# Worked Questions on a Minibinder for bL25

The target is the large ribosomal subunit protein bL25 from Desulfobulbales, or possibly one domain of it.

Target sequence: MITKEIATSIREVFGKGPVRRLRGEGKTPGVVYSGGDEAIALEFETKTLFQELLDIQGRNAVITLKIDDGSEKNVLVKEIQTDPLKDTLFHADFLEIDLQKSVQFKVPLVYVGKAKGEDFGGITQIDKTSLVVEGKPLDIPDDCVINVTDLGIGDKITAADVSLPDGVSLISNSEMVCVSVSAP

Starting minibinder, the first working design: HEPMSEERYLRASARLKKRFHEVRAEYKKGPDSPRGRRLARELLDLMQAQIELDEELIQWLRENQ

Here is the predicted structure of the unmutated complex.
């Protein structure tokens, strides 16, 4: 999981009119949720937030919000709303996380190599593209690489066979088949 | 309106990934143009769509213990 720092300010304007004017000043409204119900209203420099969100696209990221009161919050992106007429950000929501508390997270599977069973007419069948795992946010990998090169006809790789970093445990069913090579 | 399943997730995620790579390739050709700004917004919309799809999958897995 990658990390990013984003500067933000506590937002003191609310309601449709004032928030619209905020966007006209080059700022994007947002919130951060902590522990379920409580939300802290934030505002971001639109250009900065837009660029930072583009930089993390396609990857799992922990964002450190640097709030102007001197506090910091470690967050995940919860929701992004865009304005298709202006091609810009409309609103952004974040979920505060505790870096020391385990969370469940979906991790992509990346298959590499050509199964040796294909040289003998075998058919590689990919059944899973992700696993759900549990661990501390910064311990969770961006993806899990599965090398299929050594798979012959009749071989398979299950979720239990996937290598996970220390501190990360499998939540998906361990007997679940991720990839197999079947006879023609 | 299709209910969540592993098969639905796989199809939807594959479409999002394919679209993401297509849009990113076009974005890199001219990121500072009016077209580039539109493409950057589309990349963020694809990020949001993937977030929603992943949340649906995780919720479905919890409900199907």

Every structure and every binding effect described here is computed, not measured in an experiment.

## 1. p.Leu44His

How does the working design respond when Leu44, on the binder's second helix, becomes histidine?

The mutant is strongly disfavored by the calculation, so Leu44 stays. In the working design, this leucine lies against Phe50, Leu53, Leu54 and Leu89 of the target, a thoroughly greasy set of neighbors. With His44, the model no longer settles on a dependable placement of the binder, so there are no new contacts to compare. A likely reason is that histidine, being more polar, is a poor replacement for leucine among these hydrophobic side chains.

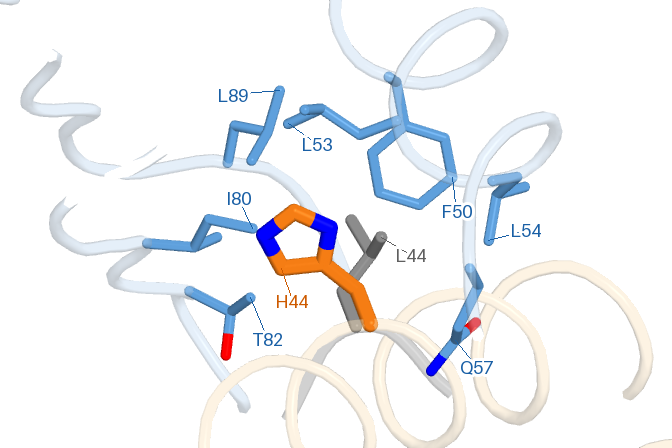
Close-up of p.Leu44His laid onto the earlier design's pose, with the old side chain in gray, the new one in orange and target residues Phe50, Leu53, Leu54, Gln57, Ile80, Thr82 and Leu89 in blue. Each close-up shows one of several predicted models, with close polar atoms joined by dashes; only those that persist from model to model count as bonds in the text.

## 2. p.Arg41Asn with p.Gln50Trp

What if two positions on helix 2 change together, Arg41 to asparagine and Gln50 to tryptophan?

This double mutant ranks far lower, and the working design is kept. Arg41 had formed a salt bridge with the target's Asp87 while also resting against Thr82 and Pro84. Gln50 had only slight contact with the target's Lys106. The altered binder has no reliably predicted placement. Asparagine carries no charge to pair with Asp87, which may contribute, but the two edits arrive together and their effects cannot be separated.

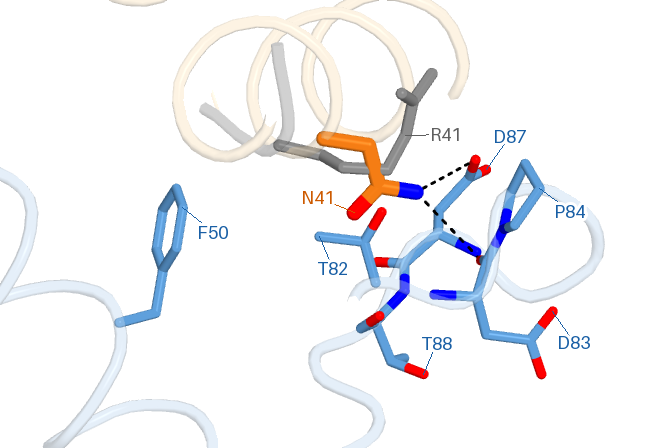
Close-up of p.Arg41Asn, with target residues Phe50, Thr82, Asp83, Pro84, Asp87 and Thr88.

## 3. p.Leu10Lys

On the first helix, what does exchanging Leu10 for lysine do?

The edit is predicted to strengthen binding by a large margin, and Lys10 enters the working design. The old leucine lay against the target's Thr129. The new lysine instead sits against neighboring Asp127 and forms a salt bridge with it. Elsewhere, the binder's Ile51 gains contact with the target's Val77. The probable gain is one of charge: a positive side chain now faces an acidic residue that leucine could not pair with.

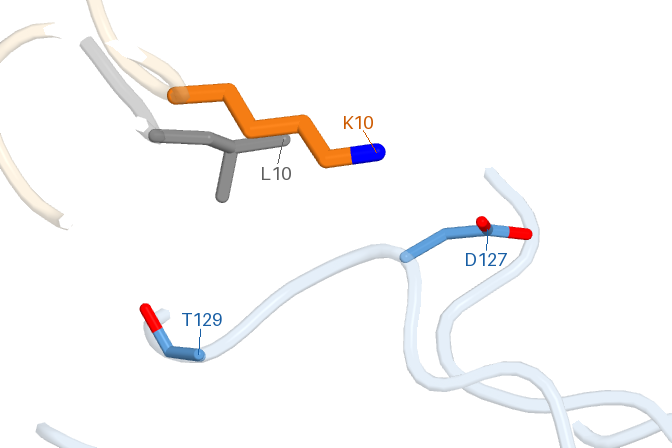
Close-up of p.Leu10Lys, with target residues Asp127 and Thr129.

## 4. p.Ala40Gln

With Lys10 in place, can Ala40 on helix 2 be enlarged to glutamine?

The calculation strongly disfavors it, and Ala40 remains. Alanine had touched the target's Phe50 and Leu54. Glutamine keeps Phe50 and adds a hydrogen bond to Thr88, but it loses Leu54. The surroundings shift too: the binder's Arg24 gives up its hydrogen bond to Gln57, Arg38 leaves Asp87 and Arg41 leaves Thr82, while Phe20 and Arg24 move against Leu54 and Glu6 against Lys128. The larger, polar side chain probably fits poorly here, and one new hydrogen bond does not make up for that.

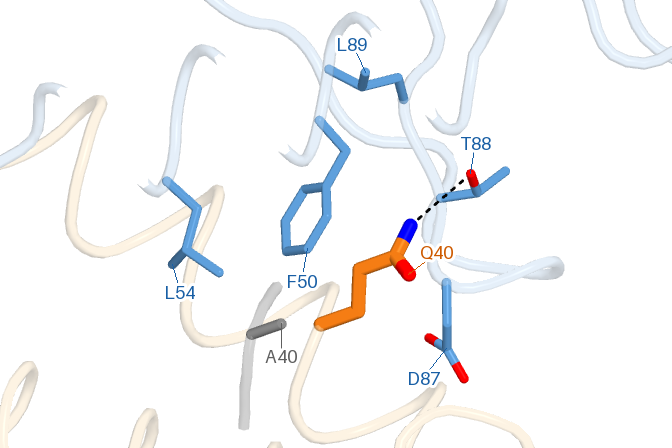
Close-up of p.Ala40Gln, with target residues Phe50, Leu54, Asp87, Thr88 and Leu89.

## 5. p.Tyr9His with p.Leu44Phe

Would a larger hydrophobic residue serve at position 44, if Leu44 becomes phenylalanine while Tyr9 on helix 1 becomes histidine?

The pair is predicted to weaken binding severely, so neither edit is carried forward. Phe44 retains all four of leucine's target neighbors and adds Ile80 and Thr82. Position 9 makes the same slight contact with Lys106 and Ser130 before and after. Meanwhile, the binder's Met47 loses both Ile56 and Ile80. The bulkier ring may be crowding Met47 out, though with two edits made at once this remains a suspicion.

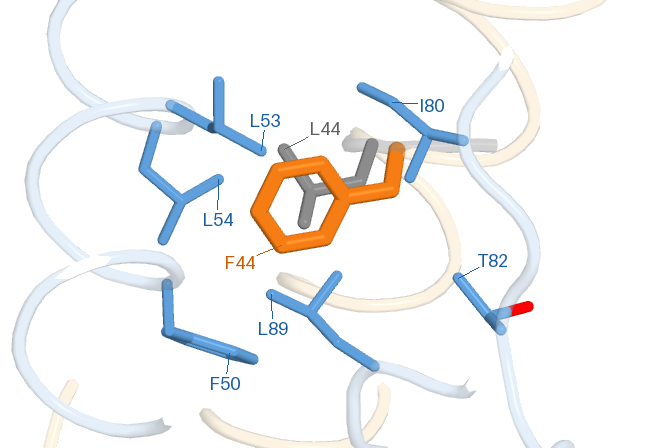
Close-up of p.Leu44Phe, with target residues Phe50, Leu53, Leu54, Ile80, Thr82 and Leu89.

## 6. p.Arg37Lys

Does a swap that conserves charge, Arg37 to lysine on helix 2, make any difference?

It does: the mutant ranks lower, and Arg37 is retained. Yet the contacts hardly change. Arginine had slight contact with the target's Phe50 and Asp87, and lysine keeps only the one with Asp87. The positive charge is preserved, so charge alone does not account for the result, and losing a marginal touch on Phe50 is thin evidence for any explanation.

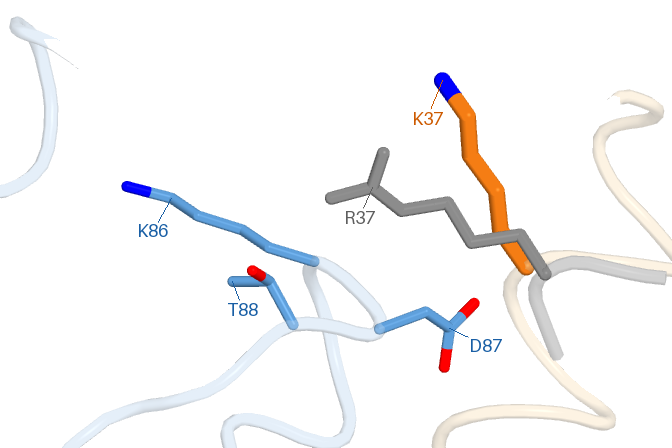
Close-up of p.Arg37Lys, with target residues Lys86, Asp87 and Thr88.

## 7. p.Glu6Met with p.Leu44Arg

What follows when Glu6 on helix 1 becomes methionine and Leu44 on helix 2 becomes arginine?

Binding is predicted to be far weaker, and the working design stands. Glu6 had formed a salt bridge with the target's Lys128, and Leu44 had filled its place among Phe50, Leu53, Leu54 and Leu89. The mutant has no trustworthy predicted placement. One edit removes a charge that was paired and the other puts a charge among hydrophobic residues. Either could plausibly hurt, and this mutant cannot say which matters more.

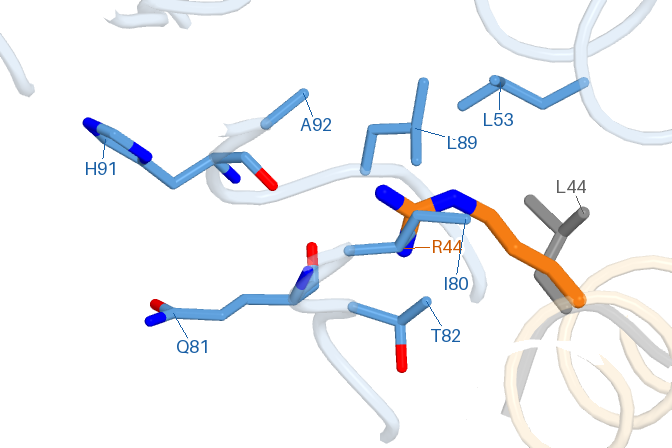
Close-up of p.Leu44Arg laid onto the earlier design's pose, with target residues Leu53, Ile80, Gln81, Thr82, Leu89, His91 and Ala92.

## 8. p.Asp45Met

Next to Leu44 sits Asp45. Can methionine take its place?

The edit is strongly disfavored by the calculation, and Asp45 stays. The aspartate hydrogen-bonds to the target's Thr82 and rests against it, whereas Met45 has only slight contact there. Nearby, Leu44 trades Leu53 and Leu54 for Ile80, and Ala40 loses Leu54. Phe20 gains Leu54 and Tyr27 gains Phe50, without rescuing the ranking. Methionine's side chain cannot replace the lost hydrogen bond, which probably accounts for part of the penalty.

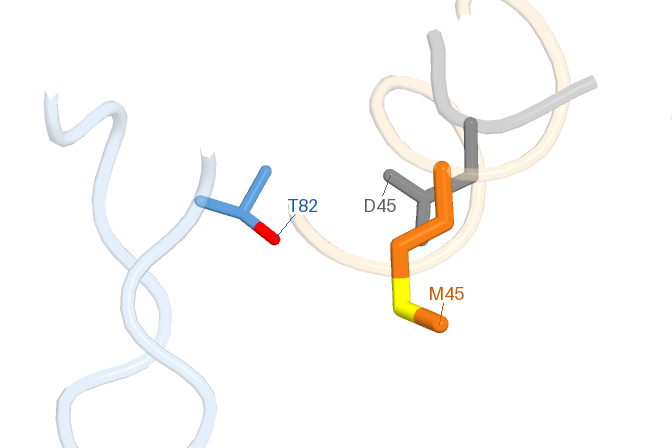
Close-up of p.Asp45Met, with target residue Thr82.

## 9. p.Leu43Phe with p.Gln50His

How does the binder fare when Leu43 becomes phenylalanine and Gln50 becomes histidine, both on helix 2?

The double mutant ranks lower, so both original residues are kept. Judged by the edited positions alone, this is surprising. Phe43 keeps leucine's contact with the target's Leu54 and adds Phe50, while His50 gains Gln57, Gly58 and a hydrogen bond to Lys106. The losses lie elsewhere: Arg24 no longer hydrogen-bonds to Gln57, and Glu55 drops its salt bridge with Lys78. Those losses may outweigh the gains, but neither edit can be singled out.

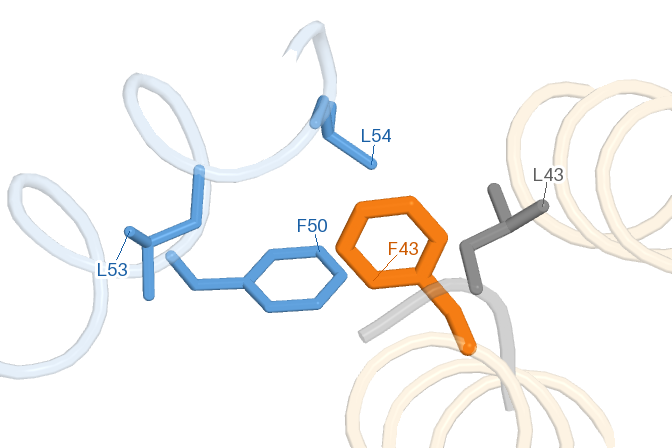
Close-up of p.Leu43Phe, with target residues Phe50, Leu53 and Leu54.

## 10. p.Ser13Glu with p.Ala40Gly

What if Ser13 on helix 1 becomes glutamate while Ala40 on helix 2 is trimmed to glycine?

Together the edits are predicted to strengthen binding, and both join Lys10 in the working design. Ser13 had no steady contact with the target. Glu13 forms a salt bridge with Lys106 and a hydrogen bond to Thr129. Gly40, by contrast, is left with only slight contact with Phe50 and Leu54, while the neighboring Leu44 gains Thr82. The new charge pairing is a reasonable source of the improvement, but no mutant tests either edit alone, so glycine's share is unknown.

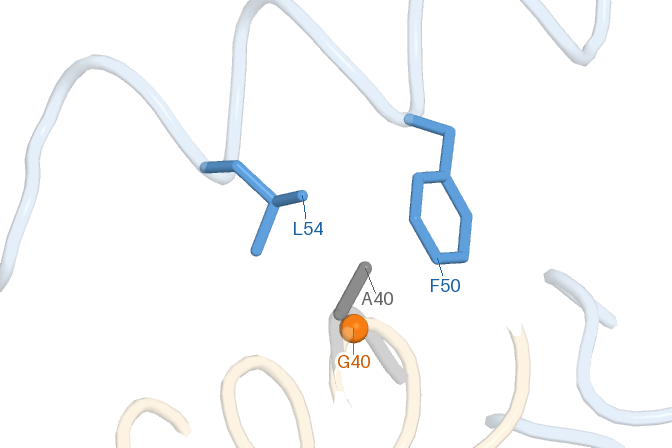
Close-up of p.Ala40Gly, with target residues Phe50 and Leu54.

## 11. p.Pro34Lys with p.Gln65Ala

Do edits at the edge of the interface matter, with Pro34 at helix 2 becoming lysine and the C-terminal Gln65 becoming alanine?

Hardly at all: the mutant ranks about level with the working design, which is left unchanged. Position 34 has no steady target contact with either residue. Gln65 had a slight contact with the target's Ile171, and Ala65 has none. Leu44 also loses Thr82. With so little at stake at the edited positions, a near-neutral prediction is unsurprising.

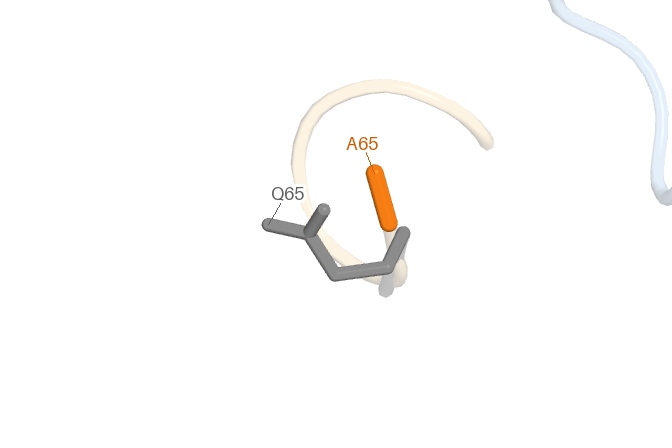
Close-up of p.Gln65Ala, where no target residue is close enough to be drawn.

## 12. p.Leu57Tyr

Can Leu57, toward the end of helix 2, be replaced by tyrosine?

The calculation neither favors nor disfavors the edit appreciably, so Leu57 remains. Both side chains rest against the target's Val132. Around them, Lys17 gains a hydrogen bond to the backbone of Thr129, while Glu6 loses its contact with Met176. Tyrosine's aromatic ring can probably supply enough nonpolar surface to stand in for leucine beside this valine.

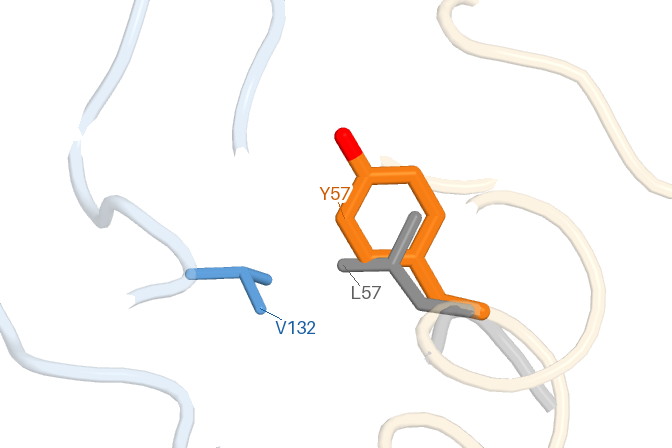
Close-up of p.Leu57Tyr, with target residue Val132.

## 13. p.Glu6Asp

Glu6 and aspartate carry the same charge. Does the shorter side chain do as well at this helix 1 position?

Just about: predicted binding is essentially unchanged, and Glu6 stays in the working design. Glutamate forms a salt bridge with the target's Lys128 and lies against Met176. Aspartate keeps Met176 but not the salt bridge, perhaps because it is shorter. Leu44 gains contact with Ile80. This salt bridge therefore seems to contribute little to the ranking.

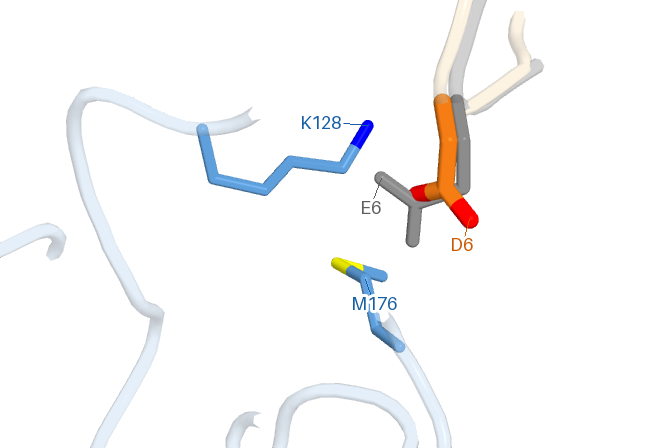
Close-up of p.Glu6Asp, with target residues Lys128 and Met176.

## 14. p.Glu6Asp with p.Leu57Tyr

What happens when the edits from the last two mutants are combined?

The combination again ranks about the same as the working design, and neither edit is adopted. Asp6 now has only slight contact with Lys128 and Met176, having lost glutamate's salt bridge. Tyr57 still rests against Val132, and Arg62 gains contact with the target's Gln104. Two edits that are near-neutral separately remain so together, with no sign that one reinforces the other.

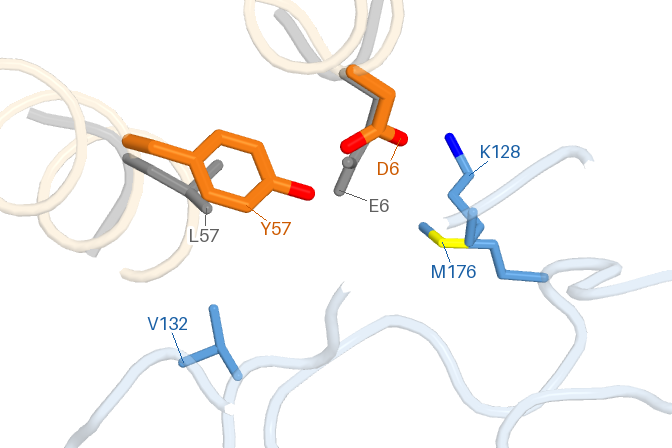
Close-up of p.Glu6Asp with p.Leu57Tyr, with target residues Lys128, Val132 and Met176.

## 15. p.Glu63Asp

Finally, does shortening Glu63 to aspartate, near the end of helix 2, change anything?

No clear change is predicted, and Glu63 is kept. Neither side chain has a steady contact with the target, and the charge is the same. The one difference noted is at a distance, where Asp45 comes to rest against Thr82. A conservative edit away from the interface would be expected to have little effect.

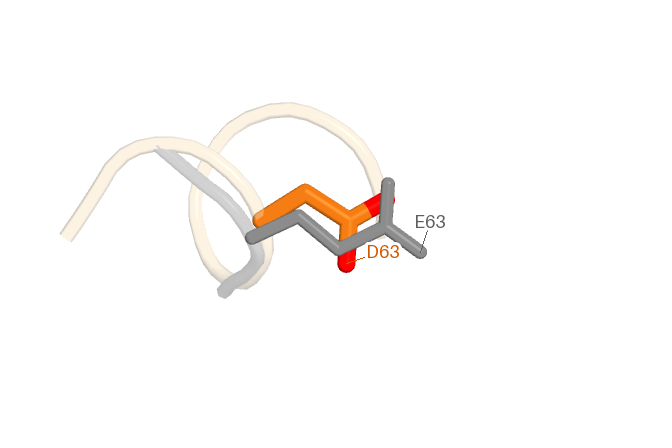
Close-up of p.Glu63Asp, where no target residue is close enough to be drawn.

## What this target wants from a binder

The best design overall is the working design from the tenth mutant, carrying p.Leu10Lys, p.Ser13Glu and p.Ala40Gly. It ranks far above the starting minibinder.

Final sequence: HEPMSEERYKRAEARLKKRFHEVRAEYKKGPDSPRGRRLGRELLDLMQAQIELDEELIQWLRENQ

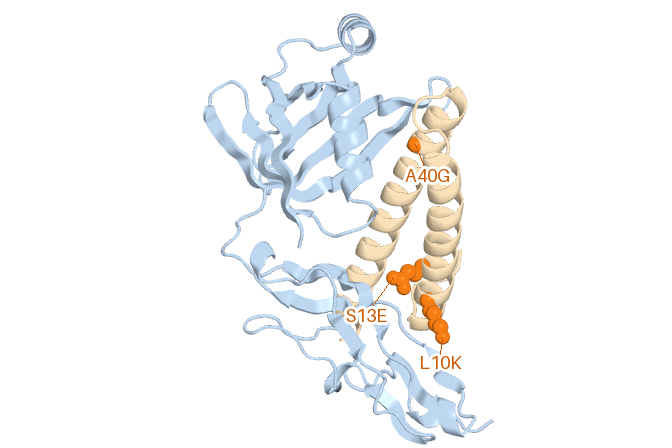
The whole final complex, with the target in pale blue, the binder in pale orange and the side chains that differ from the start shown as orange spheres.

The predictions favor a hydrophobic core on helix 2, centered on Leu44 and facing the target's Phe50, Leu53, Leu54 and Leu89. Leucine is the best residue tried there. Histidine fails alone, while arginine and phenylalanine fail only in company with other edits. Beside it, position 40 does not tolerate glutamine; glycine is acceptable within a favorable pair.

Around that core, the predictions favor matched charge and polarity. Lysine at position 10 suits Asp127, the clearest single gain. Glutamate at 13 probably suits Lys106, and aspartate at 45 suits Thr82 better than methionine does. Arg41 pairs with Asp87 and is worth keeping, though its loss was tested only alongside another edit. Arg37 is also best left alone, for reasons the contacts do not reveal.

There is more freedom at position 57, where leucine and tyrosine both suit Val132, and at position 6, where either acid serves. What to avoid, on this evidence, is a polar replacement in the hydrophobic core, extra bulk at position 40, and trusting a new contact without checking what is lost around it.